# Substitutions in a minibinder against a TIGR00725 family protein

Sequence of the target, a TIGR00725 family protein: MAAPGSPAGHRRAIQIAVVGGGEPEAALLPVAEEVGRRLAEAGAIVVSGGLGGAMEASCRGARSAGGPTVGLLPSSDPSAANPFLDVVLPTGLGEARDALVARAGEVVIAIGGGYGTLAEVALALKAGTPVVGLDTWEIDRRGLTADPVERADSAAEAVSRALELAGRGSAGR

Sequence of the starting minibinder: MSDRELLEMSDAEFIEYEFDQAEESARDRLRRAGFDEAAIEREMRPLRRLRAEFRRGEVDQKQGSAMYLVLKQRRAQAAEEAQ

In silico complex, binder last:
Amino acid sequence: MAAPGSPAGHRRAIQIAVVGGGEPEAALLPVAEEVGRRLAEAGAIVVSGGLGGAMEASCRGARSAGGPTVGLLPSSDPSAANPFLDVVLPTGLGEARDALVARAGEVVIAIGGGYGTLAEVALALKAGTPVVGLDTWEIDRRGLTADPVERADSAAEAVSRALELAGRGSAGR
Amino acid sequence: MSDRELLEMSDAEFIEYEFDQAEESARDRLRRAGFDEAAIEREMRPLRRLRAEFRRGEVDQKQGSAMYLVLKQRRAQAAEEAQ
Repeated sequence: MAAPGSPAGHRRAIQIAVVGGGEPEAALLPVAEEVGRRLAEAGAIVVSGGLGGAMEASCRGARSAGGPTVGLLPSSDPSAANPFLDVVLPTGLGEARDALVARAGEVVIAIGGGYGTLAEVALALKAGTPVVGLDTWEIDRRGLTADPVERADSAAEAVSRALELAGRGSAGR
Repeated sequence: MSDRELLEMSDAEFIEYEFDQAEESARDRLRRAGFDEAAIEREMRPLRRLRAEFRRGEVDQKQGSAMYLVLKQRRAQAAEEAQ
């Protein structure tokens, strides 16, 4: 698959953060796995919080397609890392590591999840990082005209949209 | 690596150091799991591809590289501790 065009003529590696719960509903595990696989098939680097559940499933999917996976762990000890990470980065930041995960990709794909995932979505939006959501939080408050999280109805749609959003910075703009 | 050394390295030198550590750690894990050397080299392919992308400048620092974000965090901590 040809990478998005660049005025400088160089291929750019696209980094996509995939966030989701450590104990997701079982139906979301295949979705997370497919997201990871499709990202890797497109040549993207999958960035993750590196633990279990949706994080592990997306890394498993990416590894099945040969893609590199990078995990930012909350602990200083790498032992909690899921087995599908190529690079394990123990941050020692505890929950504060969510801010690094939220900023680590050009786009965040959020899959289901609880309040930890909501926090990562909010941190991404605060940093100006686009968020594509799959069966995840909808954001609303008084005065907000539209949910800033872009909705996808399938893993294929989520990945396609995330790659489009990441490519906007490179396509001769 | 000492805090002083970390603060004196270029970004490229530090990223190479971190990849050296990641490769060593991954190989050690695979050996303990019983993989022979040929299998270890196959399992290392995604990590090596990522490393090559960094060396070619294909991972844009301004677009939130996870490795670069961790590097910046560690350098900020080292600078504070050196004072």

All structures and binding effects described here are computed rather than measured.

## L47N

In the L47N variant, the predicted interaction with the target is greatly weakened. In the starting design, L47 on binder helix 3 rests against target D86, whereas the asparagine variant cannot be placed reliably on the target. The smaller, polar amide probably fails to replace the packing of leucine, so L47 stays.

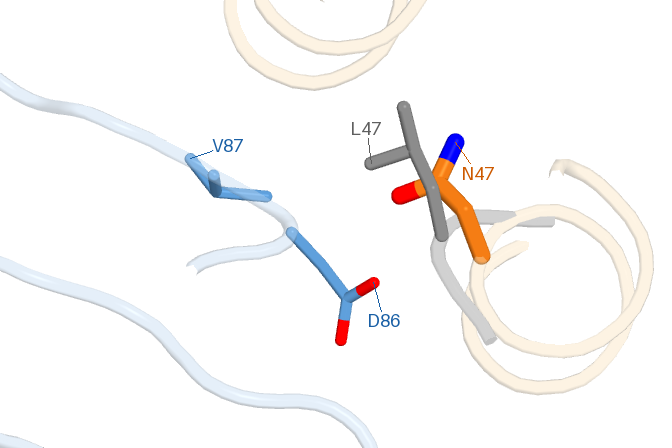
L47N is overlaid on the earlier design's pose beside target D86 and V87, with the old side chain gray, the new one orange and target residues blue. Dashes in these pictures mark polar contacts in a single prediction; the text counts only contacts that most of the models share.

## F19W

F19W is predicted to destabilize the complex. F19, on binder helix 2, only grazes target V87, and with tryptophan the binding mode becomes uncertain. The larger ring may be hard to accommodate, although so marginal a contact does not establish the cause.

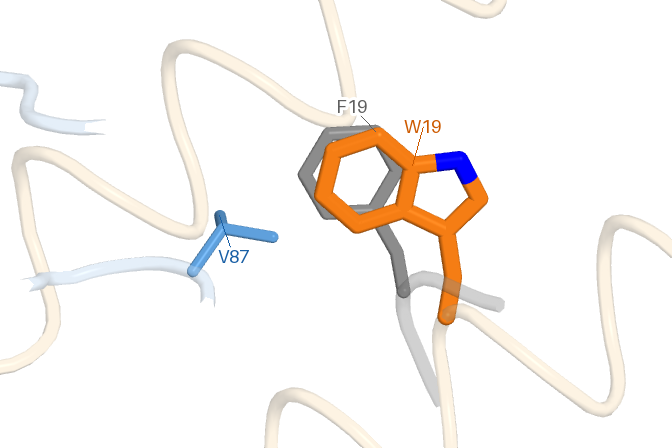
F19W is shown with target V87.

## S65Q

S65Q counts as a heavy loss for predicted binding. S65 lies in a binder loop, in light contact with target Q15 and A104, and the glutamine variant yields no dependable model of the complex. One plausible reading is that the loop passes too close to the target to admit a longer side chain.

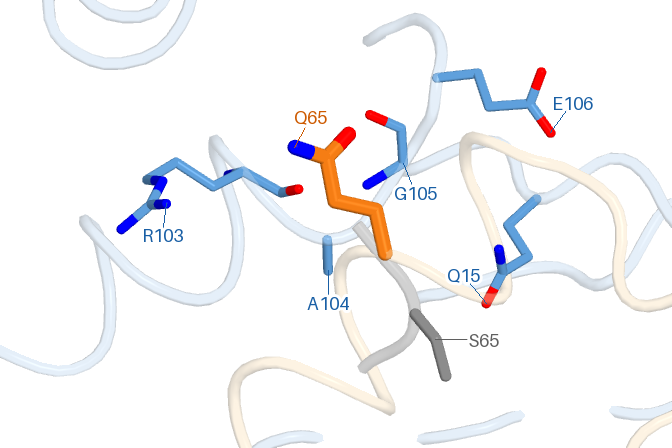
S65Q is overlaid on the earlier design's pose near target Q15, R103 and A104.

## E53M

The computed binding of the E53M variant is stronger than that of the running best, so far the starting design. E53, on binder helix 3, forms a salt bridge with target R11, while methionine instead packs against target I45. Covering this hydrophobic residue, which binder L50 also contacts, appears to be worth more than the ion pair. E53M is carried forward.

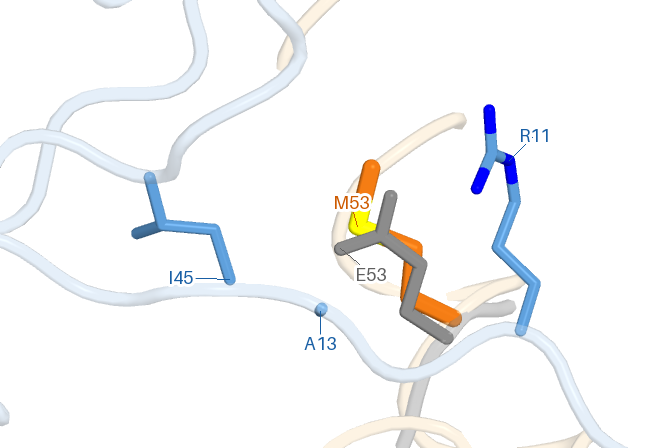
E53M is shown with target R11, A13 and I45.

## E18I

Carrying E18I, the design is expected to bind about as well as the running best. On binder helix 2, isoleucine turns a glancing contact with target L89 into definite packing, but binder M67 loses its own contact with L89. The gain and loss may cancel, and the substitution is not kept.

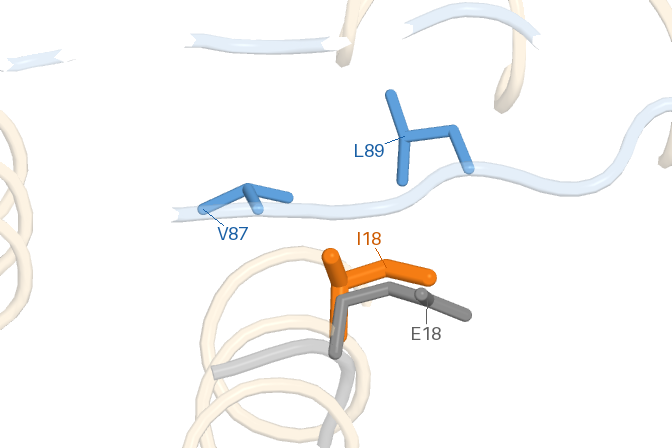
E18I is shown with target V87 and L89.

## L69V

In the L69V variant, the modelled interaction is preserved. L69, on binder helix 4, lies against target R103 and A104, whereas valine meets target L100. Elsewhere, binder S65 gains a hydrogen bond to target Q15, and binder V70 and Q73 pack against target L72 and L100, respectively. These adjustments may compensate for the shorter side chain, but L69 is retained.

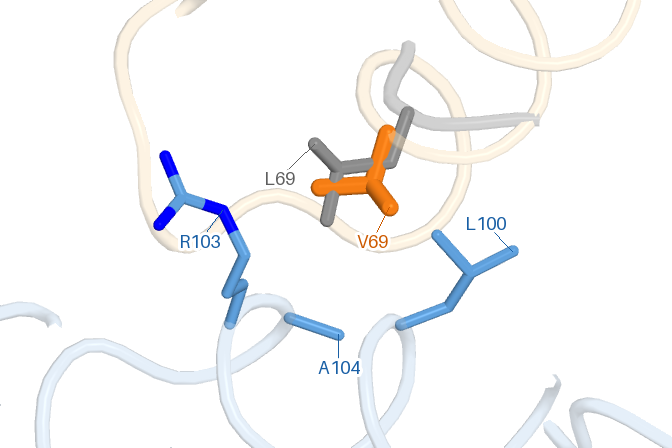
L69V is shown with target L100, R103 and A104.

## Q73V

Q73V leaves the predicted stability of the complex essentially unchanged. Q73, on binder helix 4, contacts target L93. Valine reaches both L93 and L100 of the target, and binder E58 gains packing against target R11. Although valine suits these leucines chemically, the added contacts bring no evident benefit, and Q73 stays.

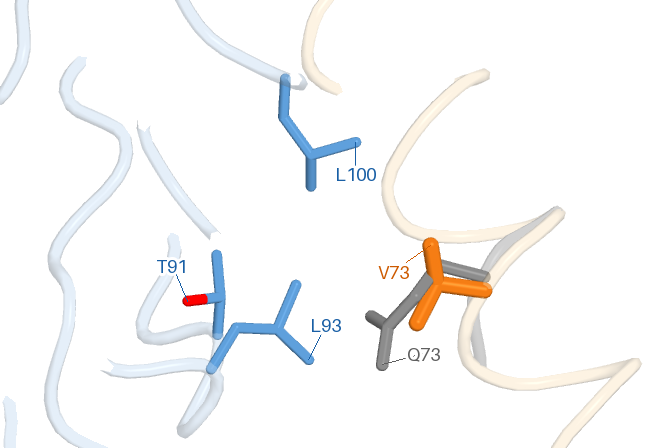
Q73V is shown with target T91, L93 and L100.

## E43I

E43I is a severe setback for predicted binding. E43, on binder helix 3, engages target R63 through a salt bridge and a hydrogen bond from its own backbone. With isoleucine, no well-defined complex emerges. Loss of the charge pair is a likely cause, and the contrast with E53M suggests that salt bridges at this interface differ widely in value.

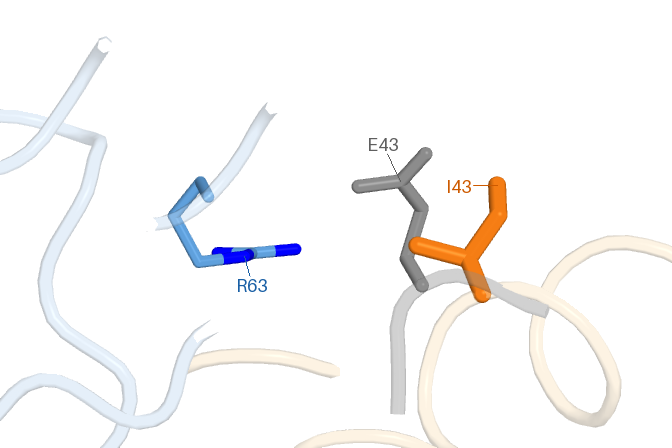
E43I is overlaid on the earlier design's pose beside target R63.

## A26K

For the A26K variant, predicted binding is stronger than that of the running best. A26, on binder helix 2, has no persistent contact with the target, while lysine packs against target D86 and forms a salt bridge with it. Binder R29 also gains a hydrogen bond to the backbone of target L85. Lysine seems to supply both the reach and the charge that this acidic site favors, and A26K joins E53M in the running best.

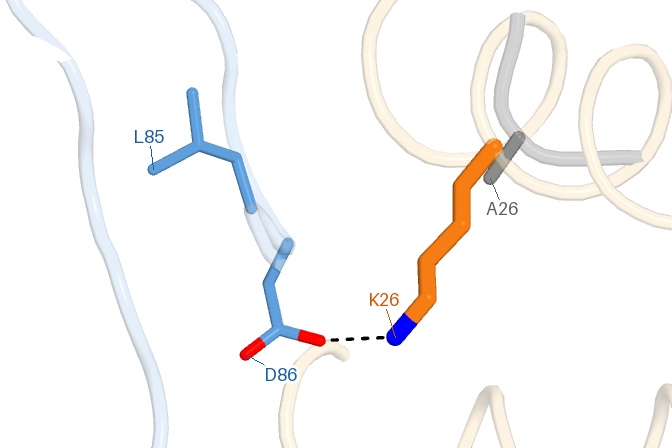
A26K is shown with target L85 and D86.

## A66F

With A66F, the expected affinity is much the same as that of the running best. A66, on binder helix 4, touches target L72. Phenylalanine instead contacts target Q15, V47, V70 and L89, and its backbone forms a hydrogen bond to that glutamine. Binder K26 meanwhile comes near the like charge of target R63, which might offset the broader packing. The substitution is not adopted.

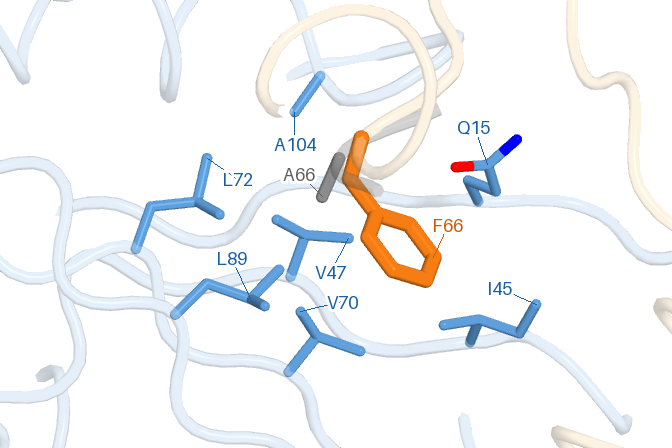
A66F is shown with target residues including Q15, V47, V70, L72 and L89.

## L47H

In the L47H variant, the computed interaction is weakened. Histidine trades the packing of leucine against target D86 for a hydrogen bond to that residue's backbone. Binder F19 and P46 gain packing against target V87 and P68, respectively, while binder K26 approaches the positive target R63. Together with L47N, this suggests that nonpolar packing serves this binder position better than polar groups do.

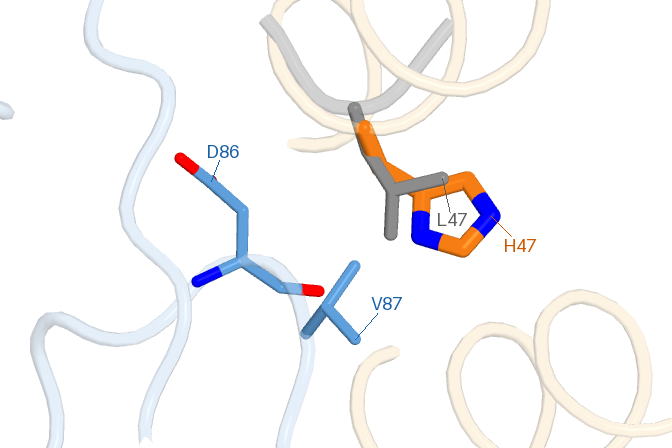
L47H is shown with target D86 and V87.

## R56Q

R56Q is predicted to leave the complex about as stable as before. R56, on binder helix 3, sits near the like-charged target R11, and glutamine removes that pairing without forming a lasting contact of its own. Any repulsion was probably mild, and R56 remains.

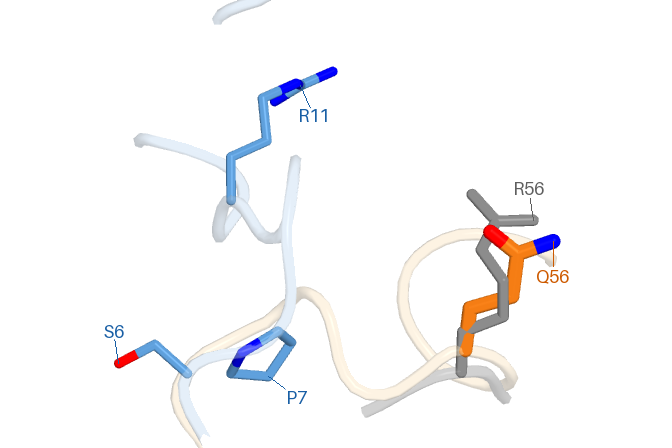
R56Q is shown with target S6, P7 and R11.

## A22G

A22G amounts to a large loss in modelled binding. The methyl group of A22, on binder helix 2, sits against target V87, and glycine gives up this contact. Because glycine is also a poor helix former, the penalty may combine lost packing with a less stable helix.

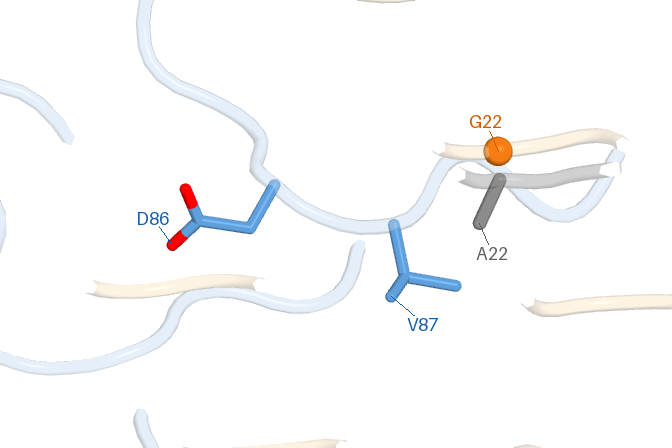
A22G is shown with target D86 and V87.

## E5D

The predicted binding of the E5D variant is on par with that of the running best. Neither acid engages the target consistently from this position on binder helix 1, which fits the neutral outcome. A new hydrogen bond between the backbones of binder S65 and target A104 brings no apparent advantage, and E5 is kept.

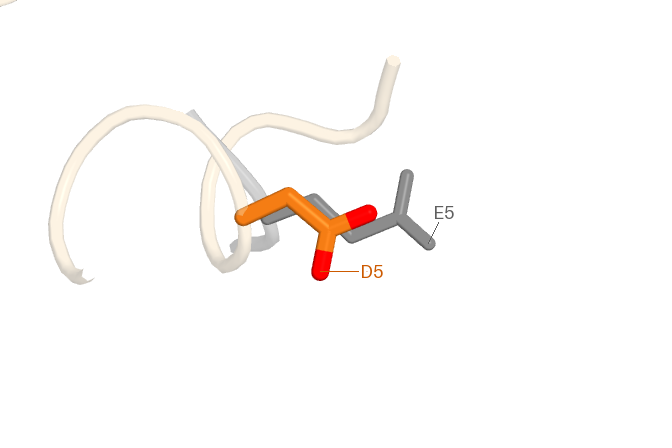
E5D is shown with no target residue near enough to be drawn.

## K26Y

Carrying K26Y, the design is expected to bind far more weakly than the running best. Tyrosine abandons the packing and salt bridge with target D86, instead lying against target R63 and hydrogen bonding to it. The backbone of binder E43 also gains a hydrogen bond to that arginine, but binder L69 loses contact with target R103, and binder R74 loses its hydrogen bond to the backbone of target P90. Since both alanine and tyrosine fare worse than lysine, the charge pair with target D86 is probably what matters here.

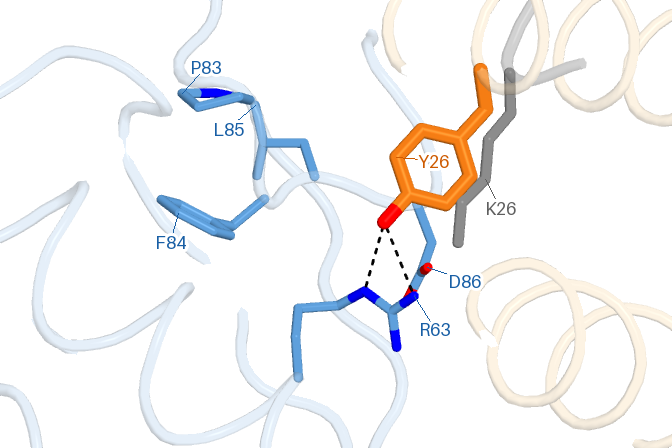
K26Y is shown with target residues including R63, L85 and D86.

## Q73I

In the Q73I variant, the predicted interaction is maintained. The contact made by this binder helix 4 position shifts from target L93 to target L100. As with valine, a branched hydrophobic side chain appears to be tolerated without improving on glutamine, which is retained.

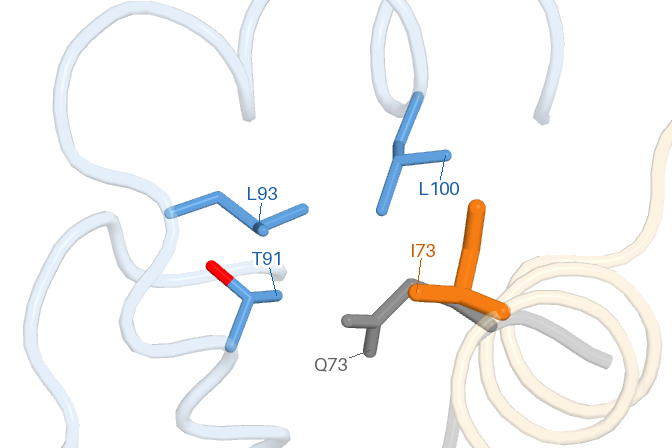
Q73I is shown with target T91, L93 and L100.

## A22T

A22T destabilizes the modelled complex. Threonine keeps the contact of alanine with target V87, but binder R74 loses its hydrogen bond to the backbone of target P90, and binder K26 moves close to target R63. The branched, polar side chain may fit less well or disturb binder helix 2. With glycine also unfavorable, alanine seems well matched to this site and stays.

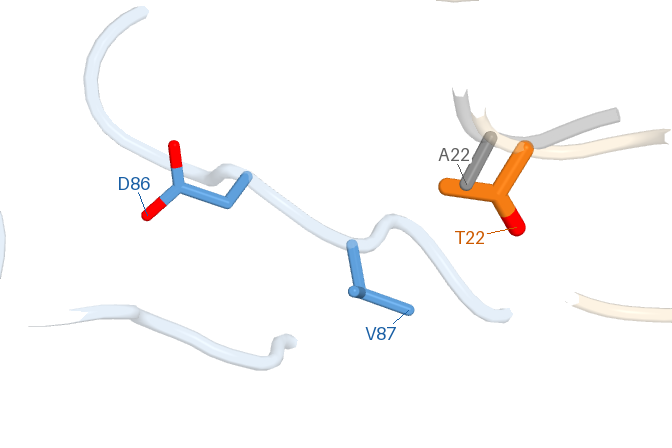
A22T is shown with target D86 and V87.

## F35M

F35M can be regarded as neutral for predicted binding. F35, in a binder loop, only brushes target R63, and methionine makes no sustained contact. The position appears peripheral, and the substitution is not kept.

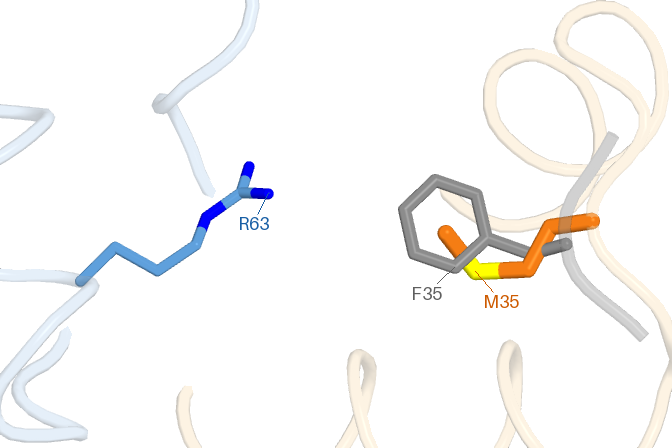
F35M is shown with target R63.

## The design carrying A26K and E53M

The best design overall combines A26K and E53M. It is predicted to bind far better than the starting design, and its interface is modelled with confidence.

Its sequence is: MSDRELLEMSDAEFIEYEFDQAEESKRDRLRRAGFDEAAIEREMRPLRRLRAMFRRGEVDQKQGSAMYLVLKQRRAQAAEEAQ

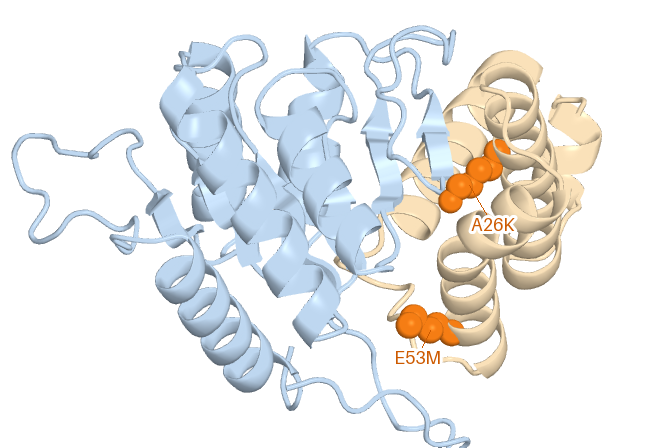
The whole final complex is shown with the target pale blue, the binder pale orange and the side chains introduced by A26K and E53M as orange spheres.

## What the predictions favor

On binder helix 2, the predictions favor alanine at position 22 against target V87 and a long, positive side chain at position 26 to pair with target D86. On binder helix 3, they favor an acid at position 43 opposite target R63, leucine at position 47 against target D86, and methionine at position 53 against target I45. In the loop before helix 4, the small serine is much preferred to glutamine at binder position 65.

Other contacts belong to the final model but are not probed by substitution. Binder L50 packs against target I45 and P68, binder E58 pairs with target R11, and binder M67 and V70 cover target L89. Binder R29, R49 and R74 form hydrogen bonds to the target backbone at L85, G66 and P90, respectively.

The hydrophobic replacements tried at binder positions 18, 66, 69 and 73 are tolerated without predicted gain, so added contacts alone are a poor guide to improvement. The predictions argue against polar replacements for binder L47, hydrophobic or aromatic replacements for the charged E43 and K26, larger side chains at F19 and S65, and either glycine or threonine in place of A22.